# Editing a minibinder against a Paenibacillus DUF6985 protein

The target was a DUF6985 domain-containing protein from Paenibacillus.

Target sequence: MTKQILDLTLDEFGYKGMINLPVWNEFTSNSDDVYEVNFGGDINSPLLSELRDTYDFIVSNQEEIKNVILQELFEEYSGFQAKYCDDEDDEFMPDLTCVNDLKPLISLARVHILDVIKDGIAYIGFEFDCSWDEEHGFGVMLFKNEVVAMGGSDSSFLSWIANDHLNESSDSN

Starting binder: GIVVPRSQLGRMYALVERALKAGVHIDVRAEPDEDDPDYDFYDVEIEGKVYYFRANREVFEALLAR

The predicted pose of the binder on its target:
């Protein structure tokens, strides 16, 4: 039986491919609708069906995912300003009046689909370049459309962030 | 050796995690980044291949301890 196949590359680091996310057009340094997507998990086996399902989830829900990322960043922005910004140099983190003011400040770089599964769906990382930390970037961990963590780019791919969230939700029940 | 840029750091971490899970020996050498004290330059050897990358010290040490 031939399944519909993502156009994936496999190397010693894992599976990778491209993901079509046109909702991010205005938040990228390039006019390309496609972004790198990296997959966690065992490299000696075919890609898990849960990771394929997560890829499809991201594509199908990209507008809502974008909206929750931007809204959460907008809400936490003053905290990032306090951490990264000198009061005398606000061109890298100007005060915001609305979510769309974030457009010149961040650029989607790549997506991570982690090998941490909850209810048949994997945790997702979105990794950005950002104006306030060109060297280290900005990252978001999600479960579906819930923001799990937000911080430097490492927040978009650290598996223990996802595992801690999974374990806390299991222990709560 | 293989130079791993920041854009591929997540994939480098995945490789390290798989090696740890499999019980594969990992040789780690680190030198501090003098420009940013939170970061090290790593020289990591796994099964005869050497990987060079820069990473947050606290994060990478936590990765190795898991």
């Amino acid at each position: 039986m031939t399944k519909q196949i993502l156009d994936l590359t496999l190397d010693e680091f894992g599976y990778k491919g491209m993901i079509n996310l046109p909702v991010w057009n205005e938040f990228t340094s390039n006019s390309d609708d496609v972004y790198e997507v990296n997959f966690g998990g065992d490299i000696n086996s075919p890609l898990l069906s849960e990771l394929r399902d997560t890829y499809d989830f991201i594509v199908s829900n990209q507008e809502e995912i974008k909206n929750v990322i931007l809204q959460e960043l907008f809400e936490e922005y003053s905290g990032f300003q306090a951490k990264y910004c000198d009061d005398e140099d606000d061109e890298f983190m100007p005060d915001l009046t609305c979510v769309n003011d974030l457009k010149p400040l961040i650029s989607l770089a790549r997506v991570h689909i982690l090998d941490v599964i909850k209810d048949g769906i994997a945790y997702i990382g979105f990794e950005f370049d950002c104006s306030w930390d060109e060297e280290h970037g900005f990252g978001v961990m999600l479960f579906k459309n819930e923001v799990v963590a937000m911080g430097g780019s490492d927040s978009s791919f650290l598996s223990w962030i996802a595992n801690d969230h999974l374990n806390e939700s299991s222990d709560s029940n | 050796g293989i130079v791993v840029p920041r854009s591929q750091l997540g994939r480098m971490y995945a490789l390290v995690e798989r090696a740890l899970k499999a019980g594969v020996h990992i040789d780690v050498r680190a030198e501090p980044d003098e420009d940013d004290p939170d970061y090290d330059f790593y020289d990591v050897e796994i099964e005869g291949k050497v990987y060079y990358f820069r990473a947050n010290r606290e994060v990478f040490e936590a990765l190795l301890a898991r």

All structures here were modelled, and every effect on binding is a prediction rather than a measurement.

## 1. S7D/E17Q/R66Y

S7D/E17Q/R66Y was computed to be strongly unfavorable. The edited binder positions kept their partners, target Arg110, Ser159 and Trp160 respectively, but binder Arg6 and Arg54 lost contact with target His136. The local contacts did not reveal which edit was responsible.

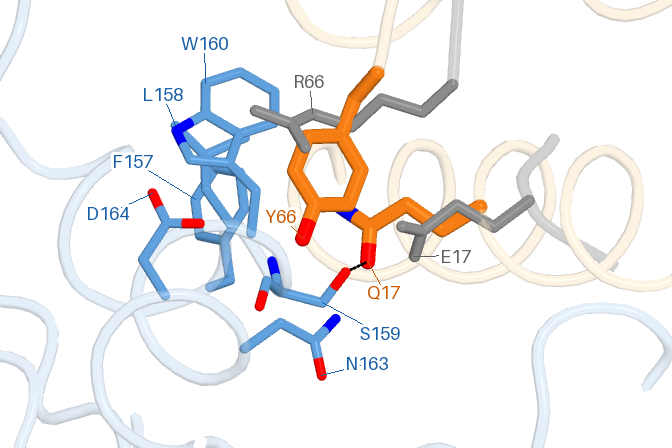
R66Y and E17Q near target Trp160 and Ser159, with old side chains gray, new ones orange and target residues blue. These views use one predicted model apiece and draw its polar contacts as dashes; the description keeps to bonds found in a majority of the models.

## 2. M12E/L15A/Y51R

With M12E/L15A/Y51R, the modelled interaction became much weaker. Binder Leu15, in the first helix, and Tyr51, in the third strand, had packed against target Glu12 and Phe13. Alanine hardly reached, and arginine lost the tyrosine's hydrogen bond to that glutamate. Binder Glu12 and Arg51 both lay against target Phe13, probably a poor setting for charges.

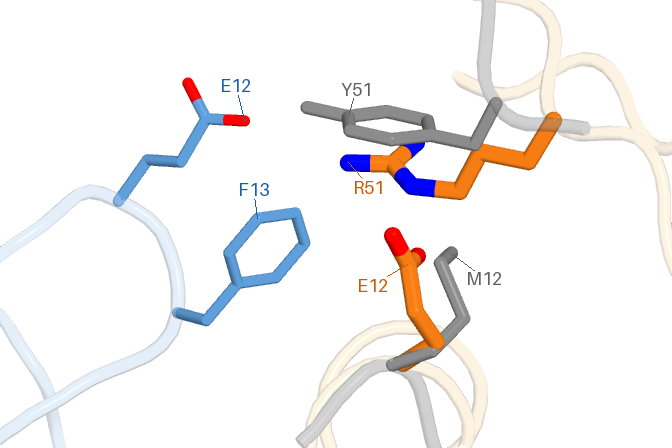
Y51R and M12E beside target Glu12 and Phe13.

## 3. G10V/R18V

G10V/R18V, both in the first helix, carried a large predicted penalty. Binder Val10 gained packing on target His112 and Phe157. However, binder Arg18 had hydrogen-bonded to the backbone of target Glu12, Phe13 and Gly41, and the short, nonpolar valine made no lasting contact, a likely source of the loss.

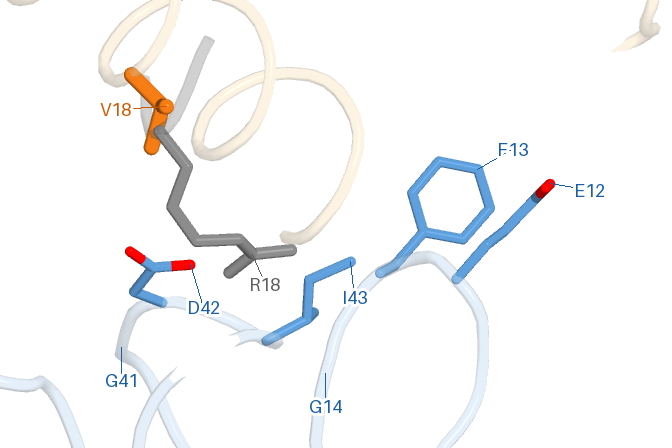
R18V near target Glu12, Phe13, Gly41 and Ile43.

## 4. S7M/Y39F/R66H

The modelled interaction weakened with S7M/Y39F/R66H. Binder Met7 kept the loop's backbone hydrogen bond to target Arg110, while the other two replacements still packed on target His136 and Trp160. Binder Arg54 lost its bond to His136, but so small a change left the result largely unexplained.

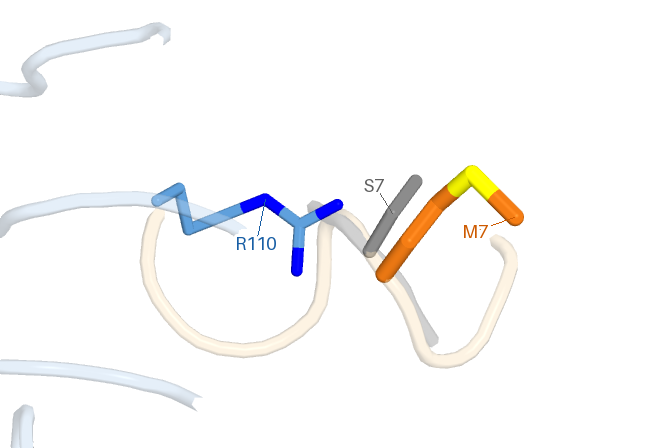
S7M beside target Arg110.

## 5. R11Q/K49Q

R11Q/K49Q was computed to be highly unfavorable. Binder Arg11, in the first helix, and Lys49, in the third strand, had formed salt bridges with target Asp11 and Glu12. Neutral glutamines kept neither, and binder Arg6 also lost its bridge to target Asp129. New backbone hydrogen bonds from binder Gln11 apparently could not replace the charge pairing.

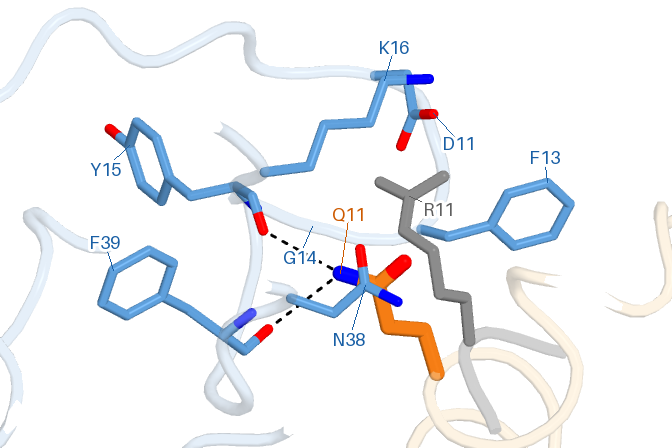
R11Q among target Asp11, Phe13, Tyr15, Asn38 and Phe39.

## 6. R18F/R66I

R18F/R66I left the modelled interaction far weaker. Binder Phe18 packed on target Asp42, but its ring could not donate arginine's hydrogen bonds. Binder Lys49 and Tyr51 also lost their bonds to target Glu12, and the terminal Ile66 only grazed target Trp160. Bulk seemed a poor substitute for the polar network.

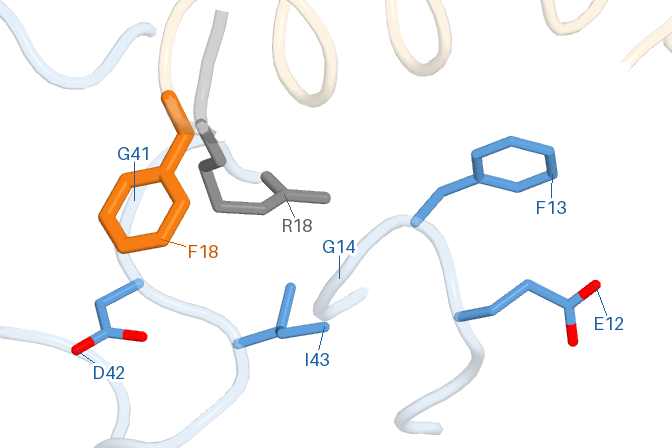
R18F near target Glu12, Phe13, Gly41 and Asp42.

## 7. L9Q/A14G

L9Q/A14G was computed to be roughly neutral and was not kept. In the binder's first helix, Gln9 packed on target Phe157 as leucine had, and Gly14 gave up only a marginal contact. Binder Arg18 lost touch with target Gly41 and Ile43, suggesting that this part of its network was dispensable.

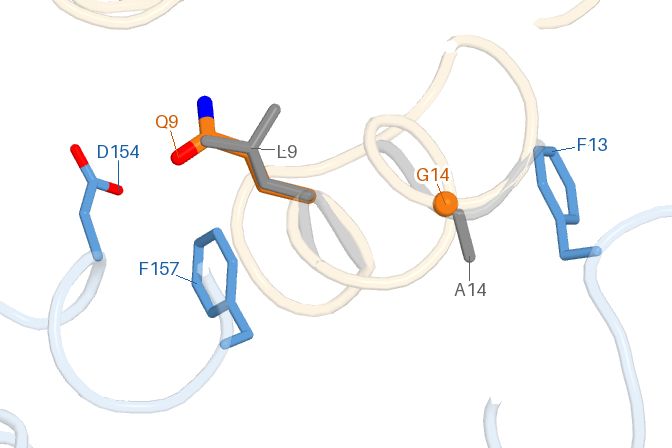
L9Q and A14G with target Phe13, Asp154 and Phe157.

## 8. R11N/A14M

A much weaker modelled interaction followed R11N/A14M. Binder Asn11 hydrogen-bonded to target Asn38 but, short and uncharged, lost the salt bridge to target Asp11. Binder Met14 added only glancing contacts, and the bonds from binder Arg18 and Lys49 to target Glu12 disappeared. Again, the acidic patch appeared to need its positive partners.

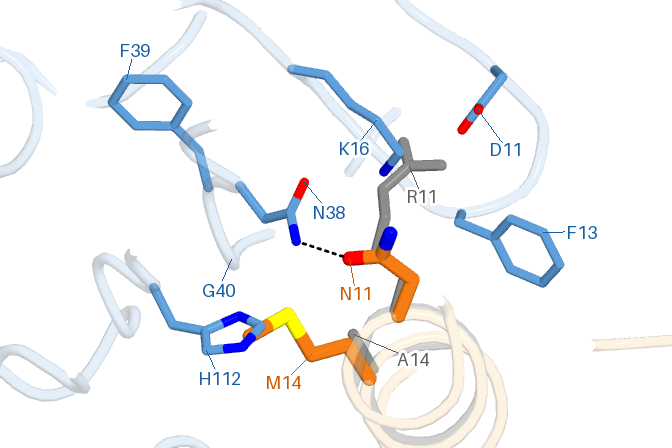
R11N and A14M near target Asp11, Phe13, Asn38 and Gly40.

## 9. Y39R/R54E

Y39R/R54E left the modelled interaction essentially unchanged and was set aside. Binder Arg39, in the second strand, packed on target His136 as tyrosine had. Reversing the charge at binder position 54, in the third strand, removed bonds to target Glu135 and His136. Either these mattered little or Arg39 compensated.

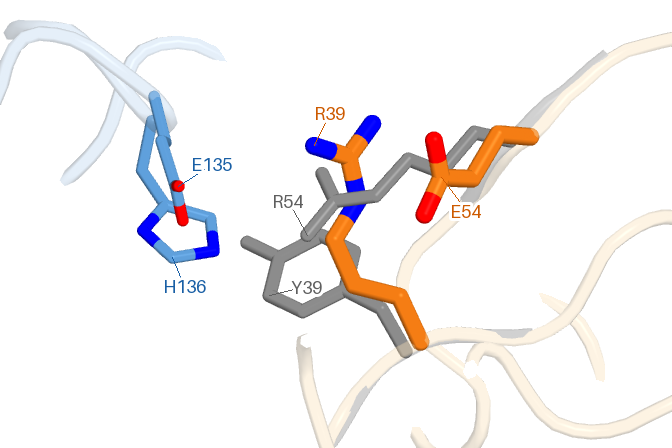
Y39R and R54E by target Glu135 and His136.

## 10. L15Y/V59A

L15Y/V59A was computed to be favorable, and this variant became the working design. Binder Tyr15 retained leucine's packing on target Glu12 and Phe13, and binder Met12 now packed on that phenylalanine too. In the second helix, the smaller Ala59 still met target Leu158. Fuller enclosure of the target's ring may have helped, though neither edit was tested alone.

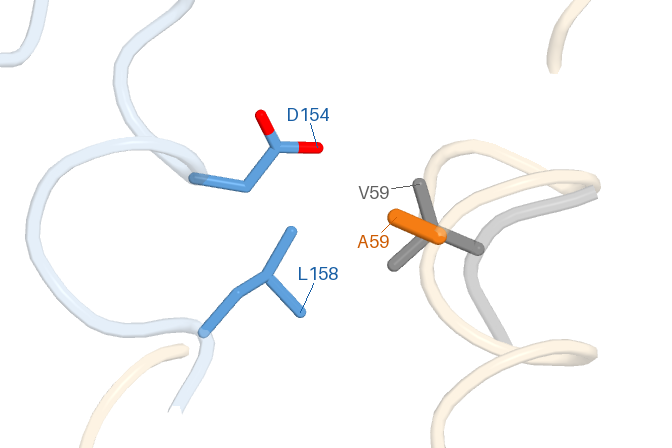
V59A near target Asp154 and Leu158.

## 11. Y13F/A62E

The modelled interaction grew stronger with Y13F/A62E, and both edits entered the working design. Binder Phe13, in the first helix, kept tyrosine's packing on target Phe157 and Leu158, while Glu62, in the second, still lay against target Trp160. Shedding a hydroxyl may have suited the nonpolar patch, but no new contact accounted for the gain.

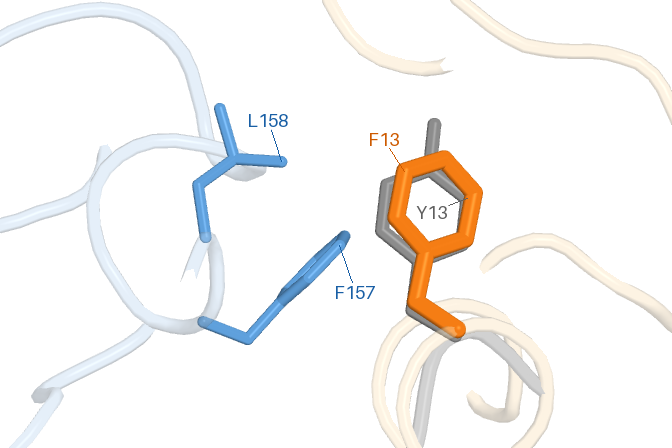
Y13F against target Phe157 and Leu158.

## 12. L9Y/R18A/E62P

L9Y/R18A/E62P was computed to be unfavorable. Binder Tyr9 scarcely met target Phe157, and Ala18 lost arginine's bond to the target Glu12 backbone and its packing on target Ile43. Binder Pro62 stayed on target Trp160, which gained contacts from binder Ala59 and Leu63, apparently too little to compensate.

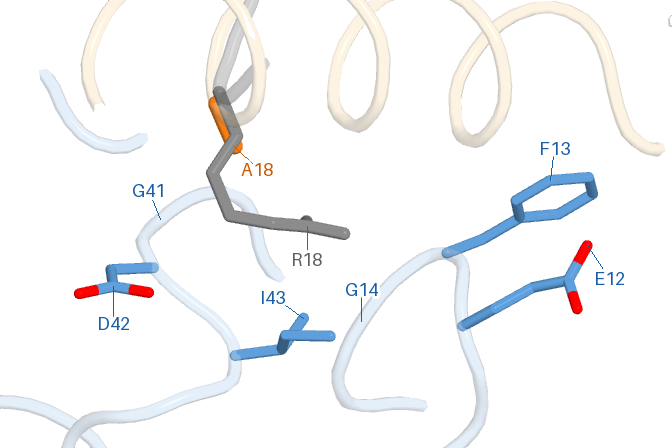
R18A near target Glu12, Gly41 and Ile43.

## 13. L9F/R18H

L9F/R18H sharply weakened the modelled interaction. Binder Phe9 preserved the packing on target Phe157, whereas His18 rested on target Asp42 without bonding to the Glu12 backbone. Histidine can donate hydrogen bonds but probably lacked arginine's reach and dependable charge.

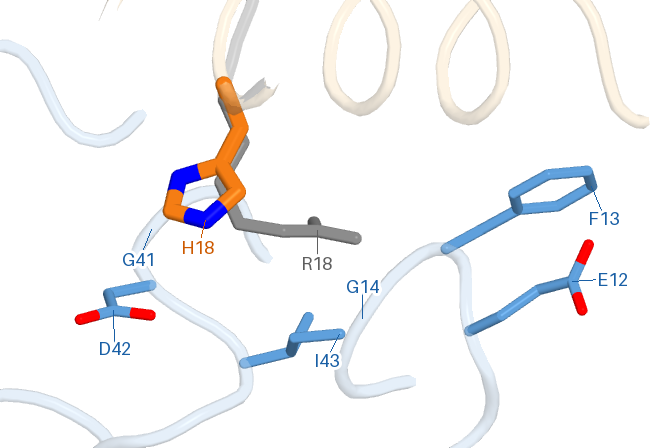
R18H near target Glu12, Asp42 and Ile43.

## 14. E34P/R54K/L63T

E34P/R54K/L63T proved favorable in the computation and was carried into the working design. Binder Lys54 kept the salt bridge to target Glu135 but not the hydrogen bond to target His136, which gained one from binder Asp36. Binder Arg6 added a bridge to target Glu127, while Thr63 only brushed the target. Binder Pro34 made no lasting contact, but may have stiffened its loop and removed a charge unsuited to an acidic target.

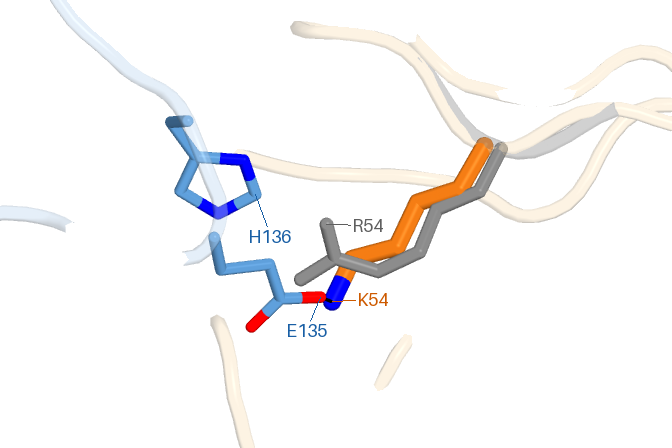
R54K beside target Glu135 and His136.

## 15. Q8D/Y15I/E62P

Under Q8D/Y15I/E62P, the modelled interaction got weaker. Binder Ile15 still touched target Phe13, but binder Met12 no longer packed there, and Arg18 and Tyr51 lost hydrogen bonds to target Glu12. Tyrosine may have supported this cluster better. Binder Asp8 lost a faint loop contact, and Pro62, though still on target Trp160, could have strained its helix.

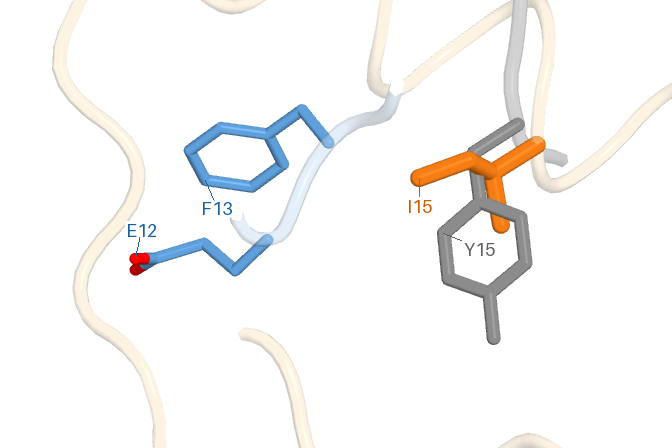
Y15I beside target Glu12 and Phe13.

## 16. E17D/R66Y

E17D/R66Y made little computed difference and was not adopted. Binder Asp17, in the first helix, kept the hydrogen bond to target Ser159. Binder Tyr66 still packed on target Trp160 and traded arginine's salt bridge with target Asp164 for a hydrogen bond. This hinted that R66Y alone had not caused the first variant's predicted loss, although the background differed.

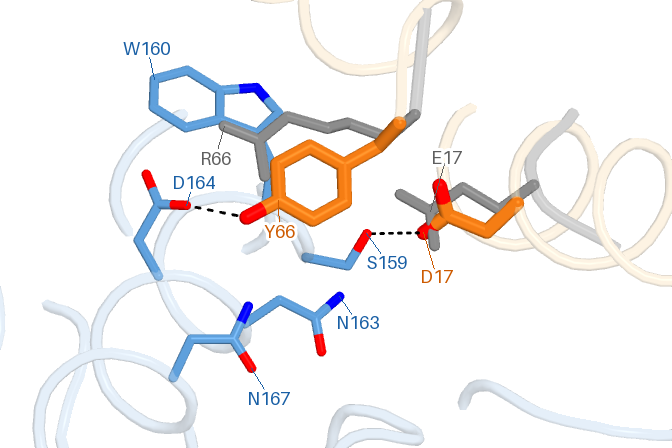
R66Y and E17D near target Ser159, Trp160, Asn163 and Asp164.

## 17. E47L/A59S

The modelled interaction held about level with E47L/A59S, so the working design stood. Binder loop position 47 had no lasting target contact with either residue. Binder Ser59 kept alanine's contacts and added a hydrogen bond to target Asp154, whose value may have been offset by displacing water or by binder Arg6 losing its bridge to target Glu127.

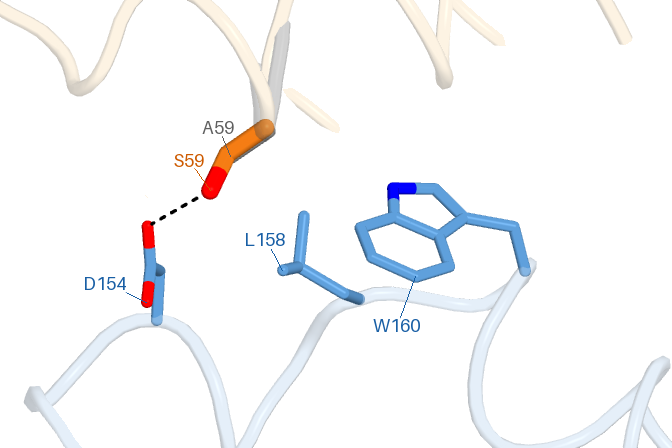
A59S among target Asp154, Leu158 and Trp160.

## 18. Y15L/K54R/T63L

Y15L/K54R/T63L, which restored three starting residues, was computed to be unfavorable. Binder Arg54 regained its bond to target His136 and Leu15 packed on target Glu12 and Phe13, but Leu63 had no lasting contact. Binder Met12 lost its packing on target Phe13, and Arg6 its bridge to target Glu127. At least one of the three earlier edits therefore seemed useful.

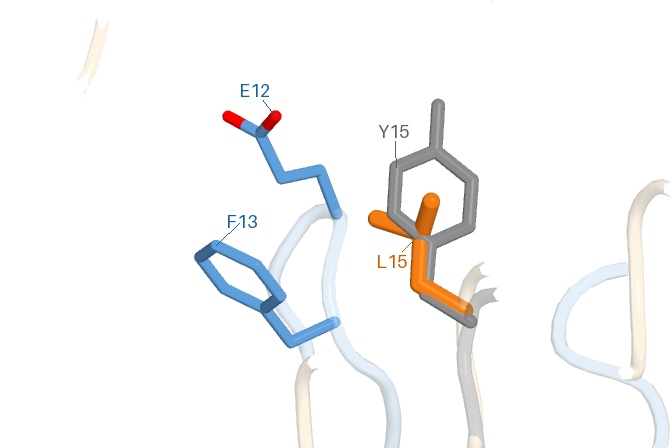
Y15L beside target Glu12 and Phe13.

## The final design and what the target favors

The best design was variant 14, carrying Y13F/L15Y/E34P/R54K/V59A/A62E/L63T. Its modelled interaction was far stronger than that of the starting binder, and its interface was predicted with confidence.

Final binder: GIVVPRSQLGRMFAYVERALKAGVHIDVRAEPDPDDPDYDFYDVEIEGKVYYFKANREAFEETLAR

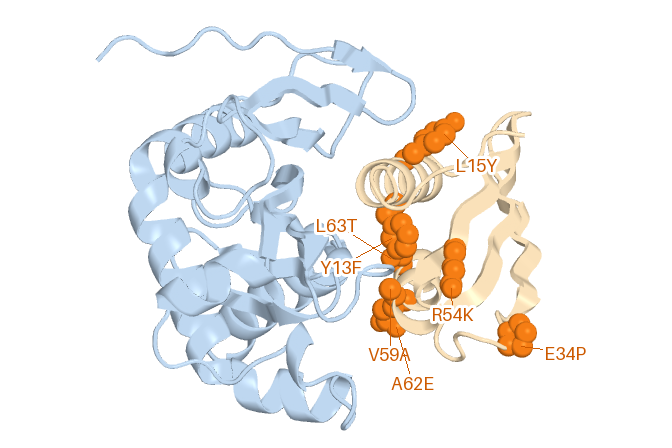
The final complex, with the target pale blue, the binder pale orange and side chains that differ from the start as orange spheres.

The predictions favored long, positive side chains facing the target's acidic residues and backbone: binder Arg11 at target Asp11, Arg18 and Lys49 at target Glu12, and the unedited Arg6 at target Glu127 and Asp129. Every variant that replaced Arg11 or Arg18 was computed to be unfavorable, although each carried other edits.

They also favored ring-rich packing, with binder Met12, Tyr15 and Tyr51 around target Phe13, and binder Phe13 on target Phe157 and Leu158. A small residue, alanine or serine, suited binder position 59. Lysine fitted at binder position 54, although its salt bridge was not clearly essential, and positions 9, 17, 39, 47 and 66 tolerated some substitution.

The changes to avoid, by these predictions, were shorter or neutral replacements at binder positions 11 and 18 and, more tentatively, new charges against target Phe13, aliphatic residues in place of binder Tyr15, replacement of binder Ser7, and proline at binder position 62.